# Mutating a helical minibinder against a thioredoxin family protein

The target is a thioredoxin family protein from a bacterium of the Terrabacteria group, possibly one domain of a longer chain.

Target sequence: MDVLLLTQNDCGFCTQAKELLARLSGEYGFSVSTLDLNSTGGQALAMCGGVLFPPGIFLDGEPFSYGRPSERKLRREIERRLRSVQGDAHAIP

Starting binder, 72 residues: PSKEELKKEFEELRKEFRKAIKKASKSGRKAVRRKYLRKGFKIYMKALNSGLADALYDDAEDFAEEMDRRAQ

A model of the two together, with the target as the first chain:
């Protein structure tokens, strides 16, 4: 699973999102990258992903959220995606 | 652009959104939301490029919340 954080300078919620994703990355083992909203790629991603303002969070290239981060919602979605990849946790060999 | 001009742009966009979402079928509401998110992003980028993003953050957030609520 690849996570992208769309961010800007002087953004307290962006700092909160970066710290949250670093912690969850260590817990679940996904990769995290960042992209500046002012970069050409950042503007294109915001337009395609429907991000009105930072921070934007994308999971495997799919828009997940923008604005104030929510650890509860993010954990729920990460766990849902990991369970879906595994299929059924009961089938662990 | 000035802070007041950008705030006016947001308000006019919200009026347009309200008219569009009211006309949309239930199945068309997501497309209306997507269209107006892109339009709102353009206004927000004008603010960002002019050093006014902080002044417009609450306006942008309030608009996003209204779009989510009405597009359900």
């Amino acid at each position: 699973m690849d996570v992208l954080l769309l961010t800007q300078n002087d953004c307290g919620f962006c700092t909160q999102a970066k710290e949250l994703l670093a912690r969850l990355s260590g817990e679940y083992g996904f990769s995290v990258s960042t992209l500046d909203l002012n970069s050409t790629g950042g503007q294109a991603l915001a337009m395609c992903g429907g991000v009105l303002f930072p921070p934007g969070i994308f999971l495997d290239g799919e828009p997940f959220s923008y604005g104030r981060p929510s650890e509860r919602k993010l954990r729920r979605e990460i766990e849902r995606r990991l369970r879906s990849v595994q299929g059924d946790a009961h089938a662990i060999p | 652009p000035s802070k007041e001009e950008l705030k006016k742009e947001f308000e006019e966009l919200r009026k347009e959104f309200r008219k569009a979402i009211k006309k949309a079928s239930k199945s068309g509401r997501k497309a209306v939301r997507r269209k107006y998110l892109r339009k709102g992003f353009k206004i927000y980028m004008k603010a960002l490029n002019s050093g006014l993003a902080d002044a417009l953050y609450d306006d942008a957030e309030d608009f996003a919340e209204e779009m989510d609520r009405r597009a359900q």

The site on the target is built largely from loops. One runs through Gly50, Val51, Leu52, Phe53, Pro54 and Pro55, and others supply Gln8, Cys11, Leu37, Asn38 and Arg68. A helix carrying Gln43, Ala46, Met47 and Cys48 adjoins them, along with helical Phe13 and Tyr66 on a strand. The starting binder meets this surface with its second and third helices.

All structures and outcomes here are computed, and none has been measured experimentally. Each mutant is made from the best design so far and compared with it. Mutations always refer to the binder.

## p.Leu37Asp

Binder Leu37, on helix 2, starts out against target Leu52. With aspartate in its place, predicted binding is greatly improved, and the mutation is carried forward.

Asp37 lies against target Gly50 and Tyr66 and hydrogen-bonds to the tyrosine. Elsewhere, binder Arg33 also bonds to target Tyr66, Arg38 meets target Met47, and Tyr44 bonds to target Gln8. A carboxylate is a good acceptor for a tyrosine hydroxyl, so this spot probably rewards a polar partner more than another hydrophobic contact.

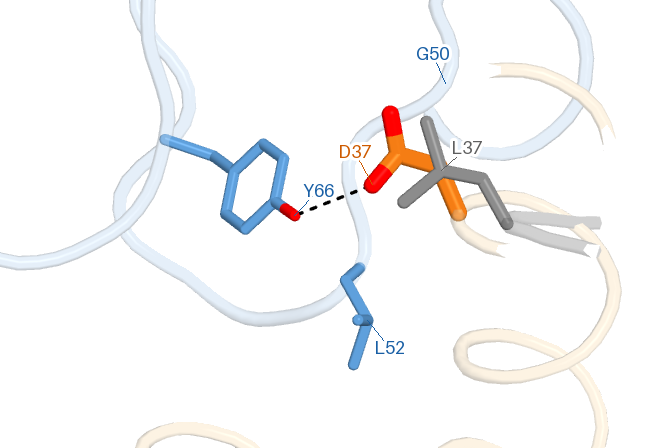
Binder p.Leu37Asp, with the old side chain in gray, the new one in orange, and target Gly50, Leu52 and Tyr66 in blue. These views use one predicted model apiece and draw its polar contacts as dashes; the discussion ignores those that don't recur across predictions.

## p.Arg38Lys

Arg38 on binder helix 2 rests on target Met47 and hydrogen-bonds to the backbone of Met47 and Cys48. The lysine mutant ranks higher and becomes the best design so far.

Lys38 keeps the positive charge but gives up those interactions, touching target Gly50 instead. The contacts alone do not explain the gain.

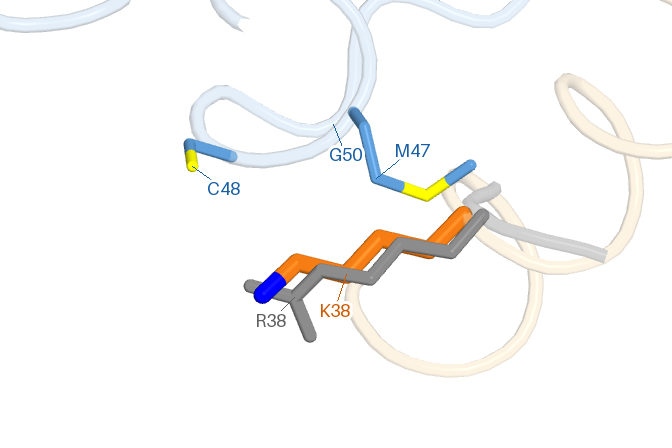
Binder p.Arg38Lys beside target Met47, Cys48 and Gly50.

## p.Lys42Ala

One helical turn along, binder Lys42 leans on target Met47. Cutting it back to alanine is predicted to destabilize the complex severely, so lysine stays.

Ala42 only grazes the methionine. The aliphatic stem of lysine can cover a hydrophobic neighbor, and in this background a methyl group seems unable to do that job.

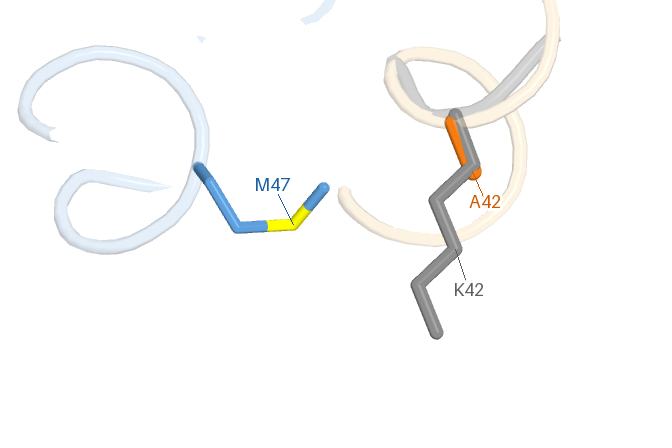
Binder p.Lys42Ala with target Met47.

## p.Phe41Thr + p.Lys42Ala + p.Met45Leu

In the middle of helix 2, binder Phe41 spreads over target Leu37, Gln43, Ala46, Met47, Val51 and Leu52. Binder Lys42 touches target Met47, and Met45 touches target Gln43. Together the three mutations are expected to enhance affinity, and all are carried forward.

Thr41 still meets target Ala46, Met47 and Val51, and adds hydrogen bonds to the backbone of Val51 and Leu52. Leu45 reaches target Leu37, Gln43 and Met47. Ala42 now sits properly against Met47, although binder Lys38 leaves target Gly50. Perhaps replacing the bulky ring lets the helix settle closer, which would explain why an alanine so costly alone is acceptable here. No single mutation can be given the credit.

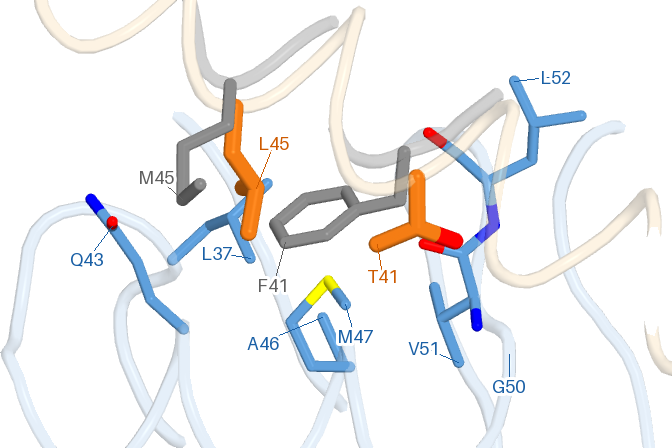
Binder p.Phe41Thr and p.Met45Leu among target Leu37, Gln43, Ala46, Met47, Val51 and Leu52.

## p.Asp37Ser

Binder Asp37 contacts target Gly50 and hydrogen-bonds to Tyr66. Predicted binding is much weaker with serine, and the mutant is dropped.

Ser37 bonds to the backbone of Gly50 but no longer engages Tyr66, and binder Phe63 loses target Leu52. Polarity alone is apparently insufficient: the position seems to need the reach or charge of aspartate.

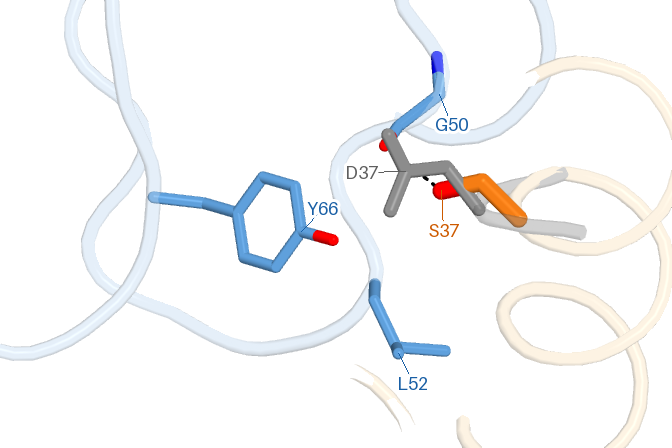
Binder p.Asp37Ser near target Gly50, Leu52 and Tyr66.

## p.Thr41Gln + p.Leu48Asn + p.Ala60Tyr

Binder Thr41 bonds to the backbone of target Val51 and Leu52, while binder Leu48 covers target Leu37 and Asn38. On helix 3, Ala60 faces target Phe53. This mutant ranks far lower and is discarded.

The complex cannot be modelled reliably, so there are no new contacts to interpret. Larger side chains at 41 and 60 could crowd the target loop, and asparagine removes hydrophobic surface at 48, but these effects cannot be separated.

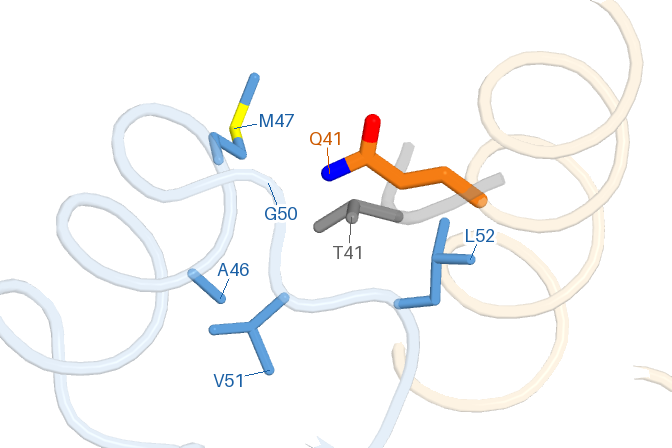
Binder p.Thr41Gln with target Ala46, Met47, Gly50, Val51 and Leu52.

## p.Phe63Leu

Phe63 on binder helix 3 lies against target Leu52. Leucine leaves predicted binding essentially unchanged and is not adopted.

Leu63 maintains the contact, although binder Phe10 on helix 1 loses its own with Leu52. An aromatic ring appears dispensable here.

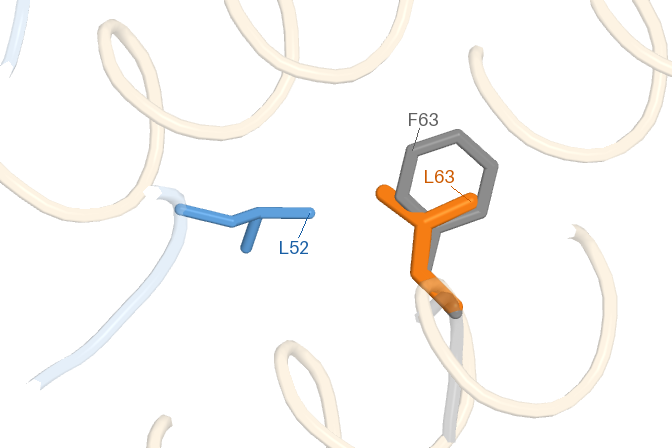
Binder p.Phe63Leu next to target Leu52.

## p.Asp37Leu + p.Thr41Phe + p.Leu45Ile

Binder Asp37 bonds to target Tyr66, Thr41 bonds to the target loop backbone, and Leu45 contacts target Leu37, Gln43 and Met47. Restoring the starting residues at 37 and 41, with isoleucine at 45, is expected to reduce affinity sharply. None is kept.

The prediction yields no trustworthy arrangement of the two chains. Removing both polar anchors is a plausible cause, though the isoleucine may contribute too.

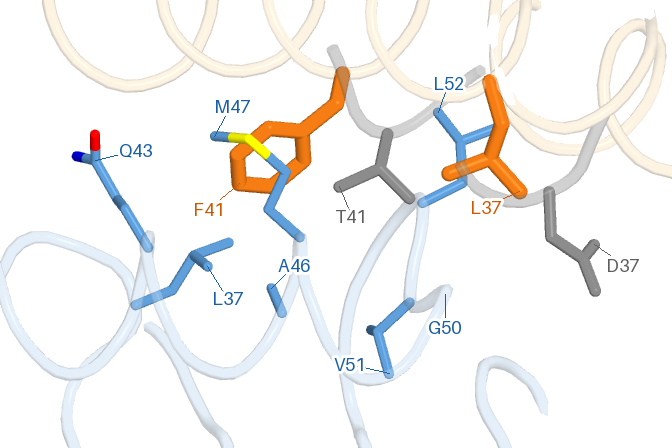
Binder p.Thr41Phe and p.Asp37Leu with target Leu37, Gln43, Ala46, Met47, Val51 and Leu52.

## p.Leu45Gly

Binder Leu45 spans target Leu37, Gln43 and Met47. Glycine here is predicted to destabilize the complex, so leucine remains.

Gly45 retains only a glancing contact with Gln43. Binder Phe10 leaves target Leu52, and binder Asp54 comes close to the like charge of target Asp10. Lost hydrophobic burial is the likely cost, perhaps compounded by glycine's poor helix propensity.

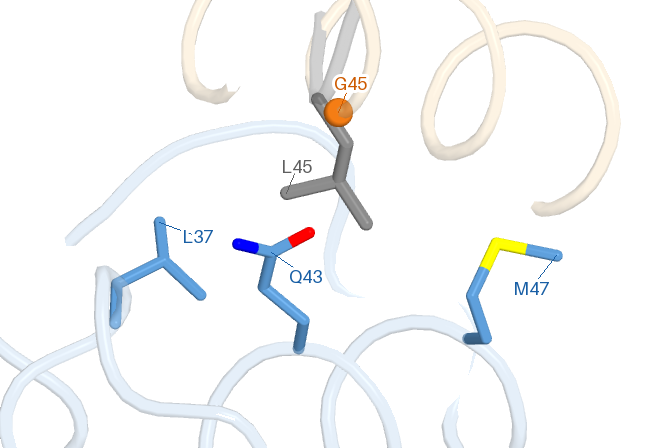
Binder p.Leu45Gly facing target Leu37, Gln43 and Met47.

## p.Asp37Leu

Here binder Asp37, which touches target Gly50 and bonds to Tyr66, is the only residue to revert. Predicted binding is greatly reduced, and aspartate is retained.

Leu37 fits against target Gly50, Leu52 and Tyr66, but its side chain cannot hydrogen-bond. Binder Arg33 also loses its bond to Tyr66, while Phe10 leaves target Leu52 and Tyr44 leaves target Leu37. Taken with the serine mutant, this suggests that the polar network around Tyr66 matters more than filling the space.

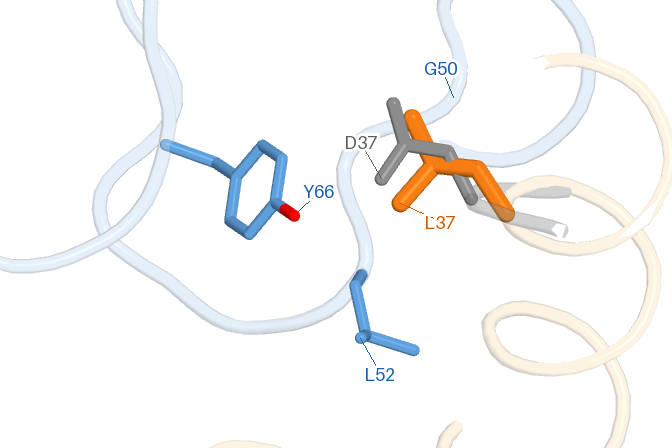
Binder p.Asp37Leu alongside target Gly50, Leu52 and Tyr66.

## p.Arg34Trp

Arg34 on binder helix 2 has no persistent partner on the target. The tryptophan mutant ranks about level and is not taken forward.

Its ring reaches target Gly49 and Gly50. Lying across these glycines at the rim probably buries too little to matter.

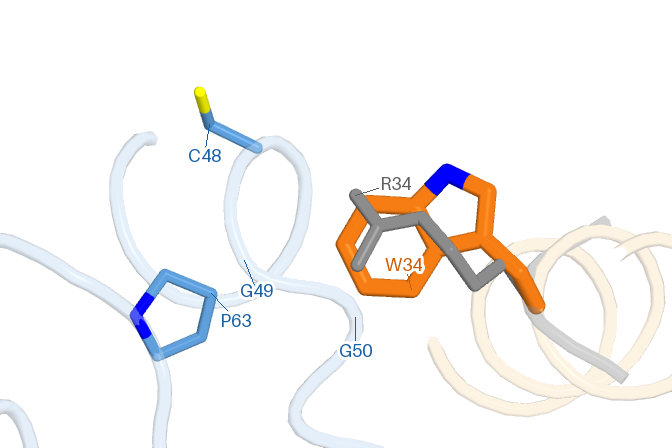
Binder p.Arg34Trp near target Cys48, Gly49, Gly50 and Pro63.

## p.Asp54Pro

Binder Asp54, early in helix 3, just brushes target Gln8. With proline, predicted binding stays much the same, and the design is left as it was.

Pro54 of the binder makes no lasting contact with the target. The position seems peripheral, and proline is often tolerated near the start of a helix.

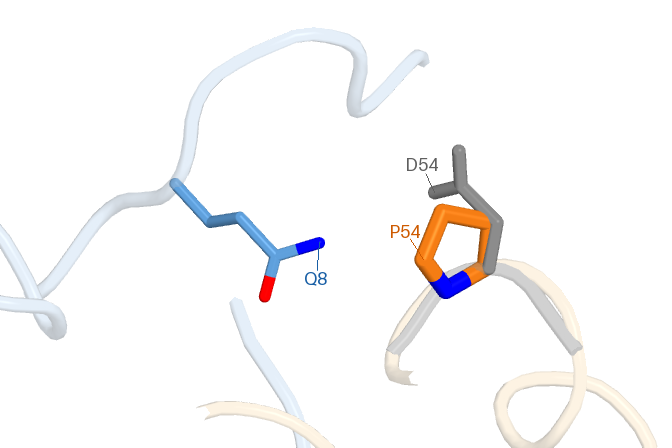
Binder p.Asp54Pro with target Gln8.

## p.Tyr57Glu

Binder Tyr57 nestles among target Phe13, Phe53 and Pro54 and hydrogen-bonds to the Pro54 backbone. Predicted binding is weaker with glutamate, so tyrosine stays.

Glu57 does not hold on to the target. Binder Tyr44 shifts from target Leu37 to Leu52, and Phe63 loses Leu52. This patch of rings presumably prefers an aromatic partner, and glutamate also lacks the hydroxyl that can donate to a backbone carbonyl.

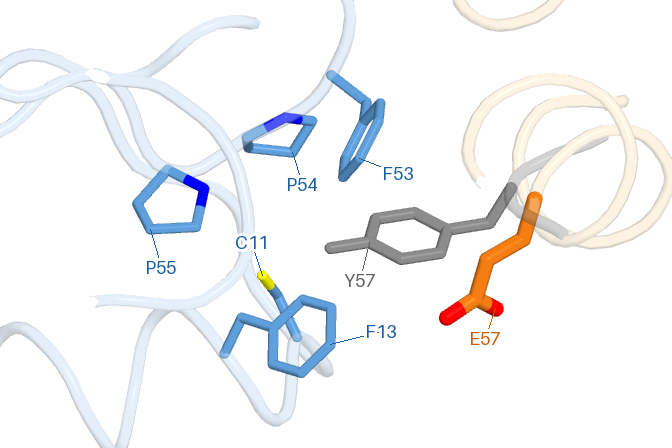
Binder p.Tyr57Glu amid target Cys11, Phe13, Phe53, Pro54 and Pro55.

## p.Glu61Asp

Glu61 on binder helix 3 touches target Phe53. Shortening it to aspartate makes no appreciable difference to predicted binding, and glutamate is kept.

Asp61 still meets Phe53 and forms a salt bridge with target Arg68, as Glu61 does in the starting design. Binder Tyr57 gains target Cys11, while Ala64 loses Phe53. These changes may cancel, or the salt bridge may be too exposed to add much.

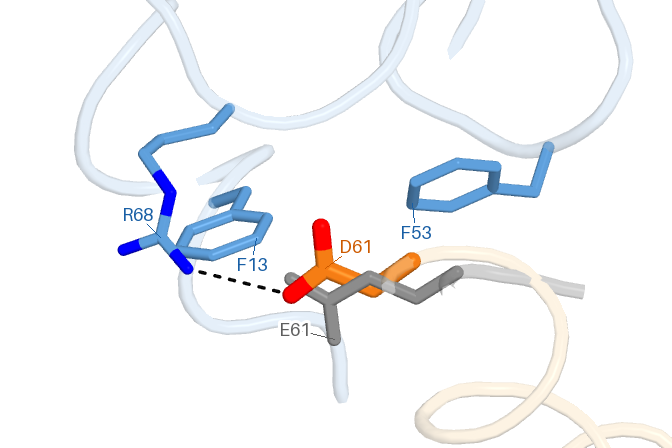
Binder p.Glu61Asp with target Phe13, Phe53 and Arg68.

## p.Arg34Leu

Binder Arg34, which stays clear of the target, now becomes leucine. The ranking hardly moves, and the mutation is not retained.

Leu34 finds no regular partner either. Since arginine, tryptophan and leucine perform alike, this position probably contributes little to recognition.

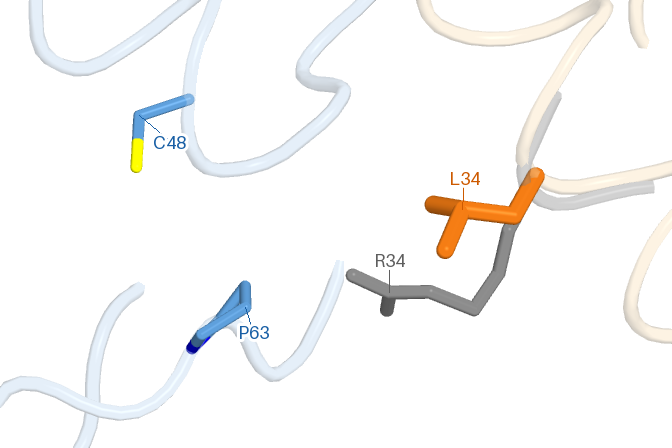
Binder p.Arg34Leu near target Cys48 and Pro63.

## p.Tyr44Phe + p.Leu48Ser + p.Glu61Phe

Binder Tyr44 bonds to target Gln8 and lies against target Leu37, Phe53 and Pro54. Binder Leu48 covers target Leu37 and Asn38, and Glu61 touches target Phe53. The combination is expected to reduce affinity and is set aside.

Phe44 preserves the ring contacts without the hydrogen bond. Ser48 trades hydrophobic contact for bonds to target Gln8 and Asn38, and Phe61 stays on Phe53. Binder Tyr57 loses its packing with target Phe13 and Pro54, and Phe10 leaves target Leu52. The new bonds apparently fail to repay these losses, but no one mutation can be blamed.

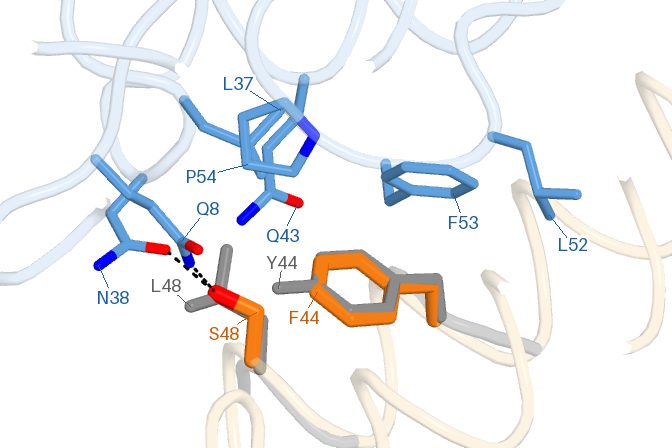
Binder p.Tyr44Phe and p.Leu48Ser with target Gln8, Leu37, Asn38, Phe53 and Pro54.

## p.Gly40Ala + p.Phe63Leu + p.Ala64Met

Binder Gly40 is only just within reach of target Leu52, Phe63 rests against it, and Ala64 meets target Phe53 and Tyr66. This mutant ranks lower and is not kept.

Ala40 now contacts Leu52, Leu63 withdraws, and Met64 keeps alanine's partners. Binder Lys38 and Thr41 gain target Gly50, but Thr41 loses target Met47. Binder Tyr44 gains target Leu52 while losing its bond to Gln8, and Phe10 leaves Leu52. Because p.Phe63Leu alone is neutral, added bulk at 40 or 64 may be displacing the helices.

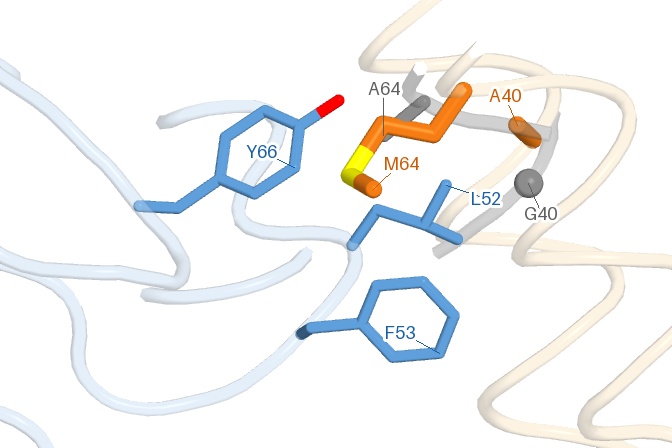
Binder p.Ala64Met and p.Gly40Ala around target Leu52, Phe53 and Tyr66.

## p.Ala60Lys

Binder Ala60 sits directly against target Phe53. Lysine is predicted to destabilize the complex strongly, so alanine remains.

Lys60 still touches Phe53, but binder Tyr44 loses target Gln8 and Leu37, and binder Leu48 loses target Asn38. A long, charged side chain in this tight spot probably disturbs the seating of helix 2. The earlier mutant containing Tyr60 is consistent with a size limit, though it carries other mutations.

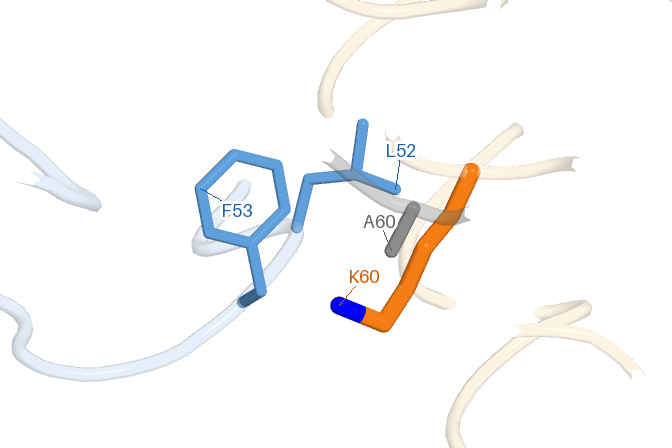
Binder p.Ala60Lys against target Leu52 and Phe53.

## The best design and what the target wants

The best design overall is p.Leu37Asp + p.Arg38Lys + p.Phe41Thr + p.Lys42Ala + p.Met45Leu. Its predicted binding is much stronger than that of the starting binder, and its interface is modelled with confidence.

Final sequence: PSKEELKKEFEELRKEFRKAIKKASKSGRKAVRRKYDKKGTAIYLKALNSGLADALYDDAEDFAEEMDRRAQ

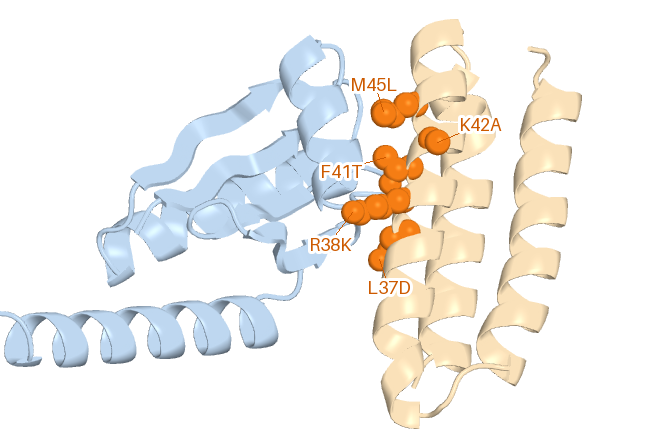
The final complex, with the target in pale blue, the binder in pale orange and side chains that differ from the start as orange spheres.

The predictions favor precise polar anchors on helix 2, flanked by hydrophobic packing. The clearest preference is for aspartate at binder position 37, bonding to target Tyr66 alongside binder Arg33. Thr41 engages the backbone of target Val51 and Leu52, and is favored as a set with Ala42 and Leu45, which cover target Met47. Lysine is preferred to arginine at 38, for reasons that remain unclear.

On helix 3, the predictions favor an aromatic residue, Tyr57, for target Phe13, Phe53 and Pro54, and a small Ala60 against Phe53. Binder Tyr44, Leu48, Gly40 and Ala64 also look worth preserving, though they are changed only in combinations. Positions 34, 54, 61 and 63 tolerate the single substitutions tried, without predicted gain.

The changes to avoid, by these predictions, are leucine or serine at 37, glycine at 45, glutamate at 57, lysine at 60, and alanine at 42 while Phe41 and Met45 remain. Extra contacts at the rim earn little, and the modelled complex depends more on the fit around the target's Gly50–Pro54 loop and Tyr66.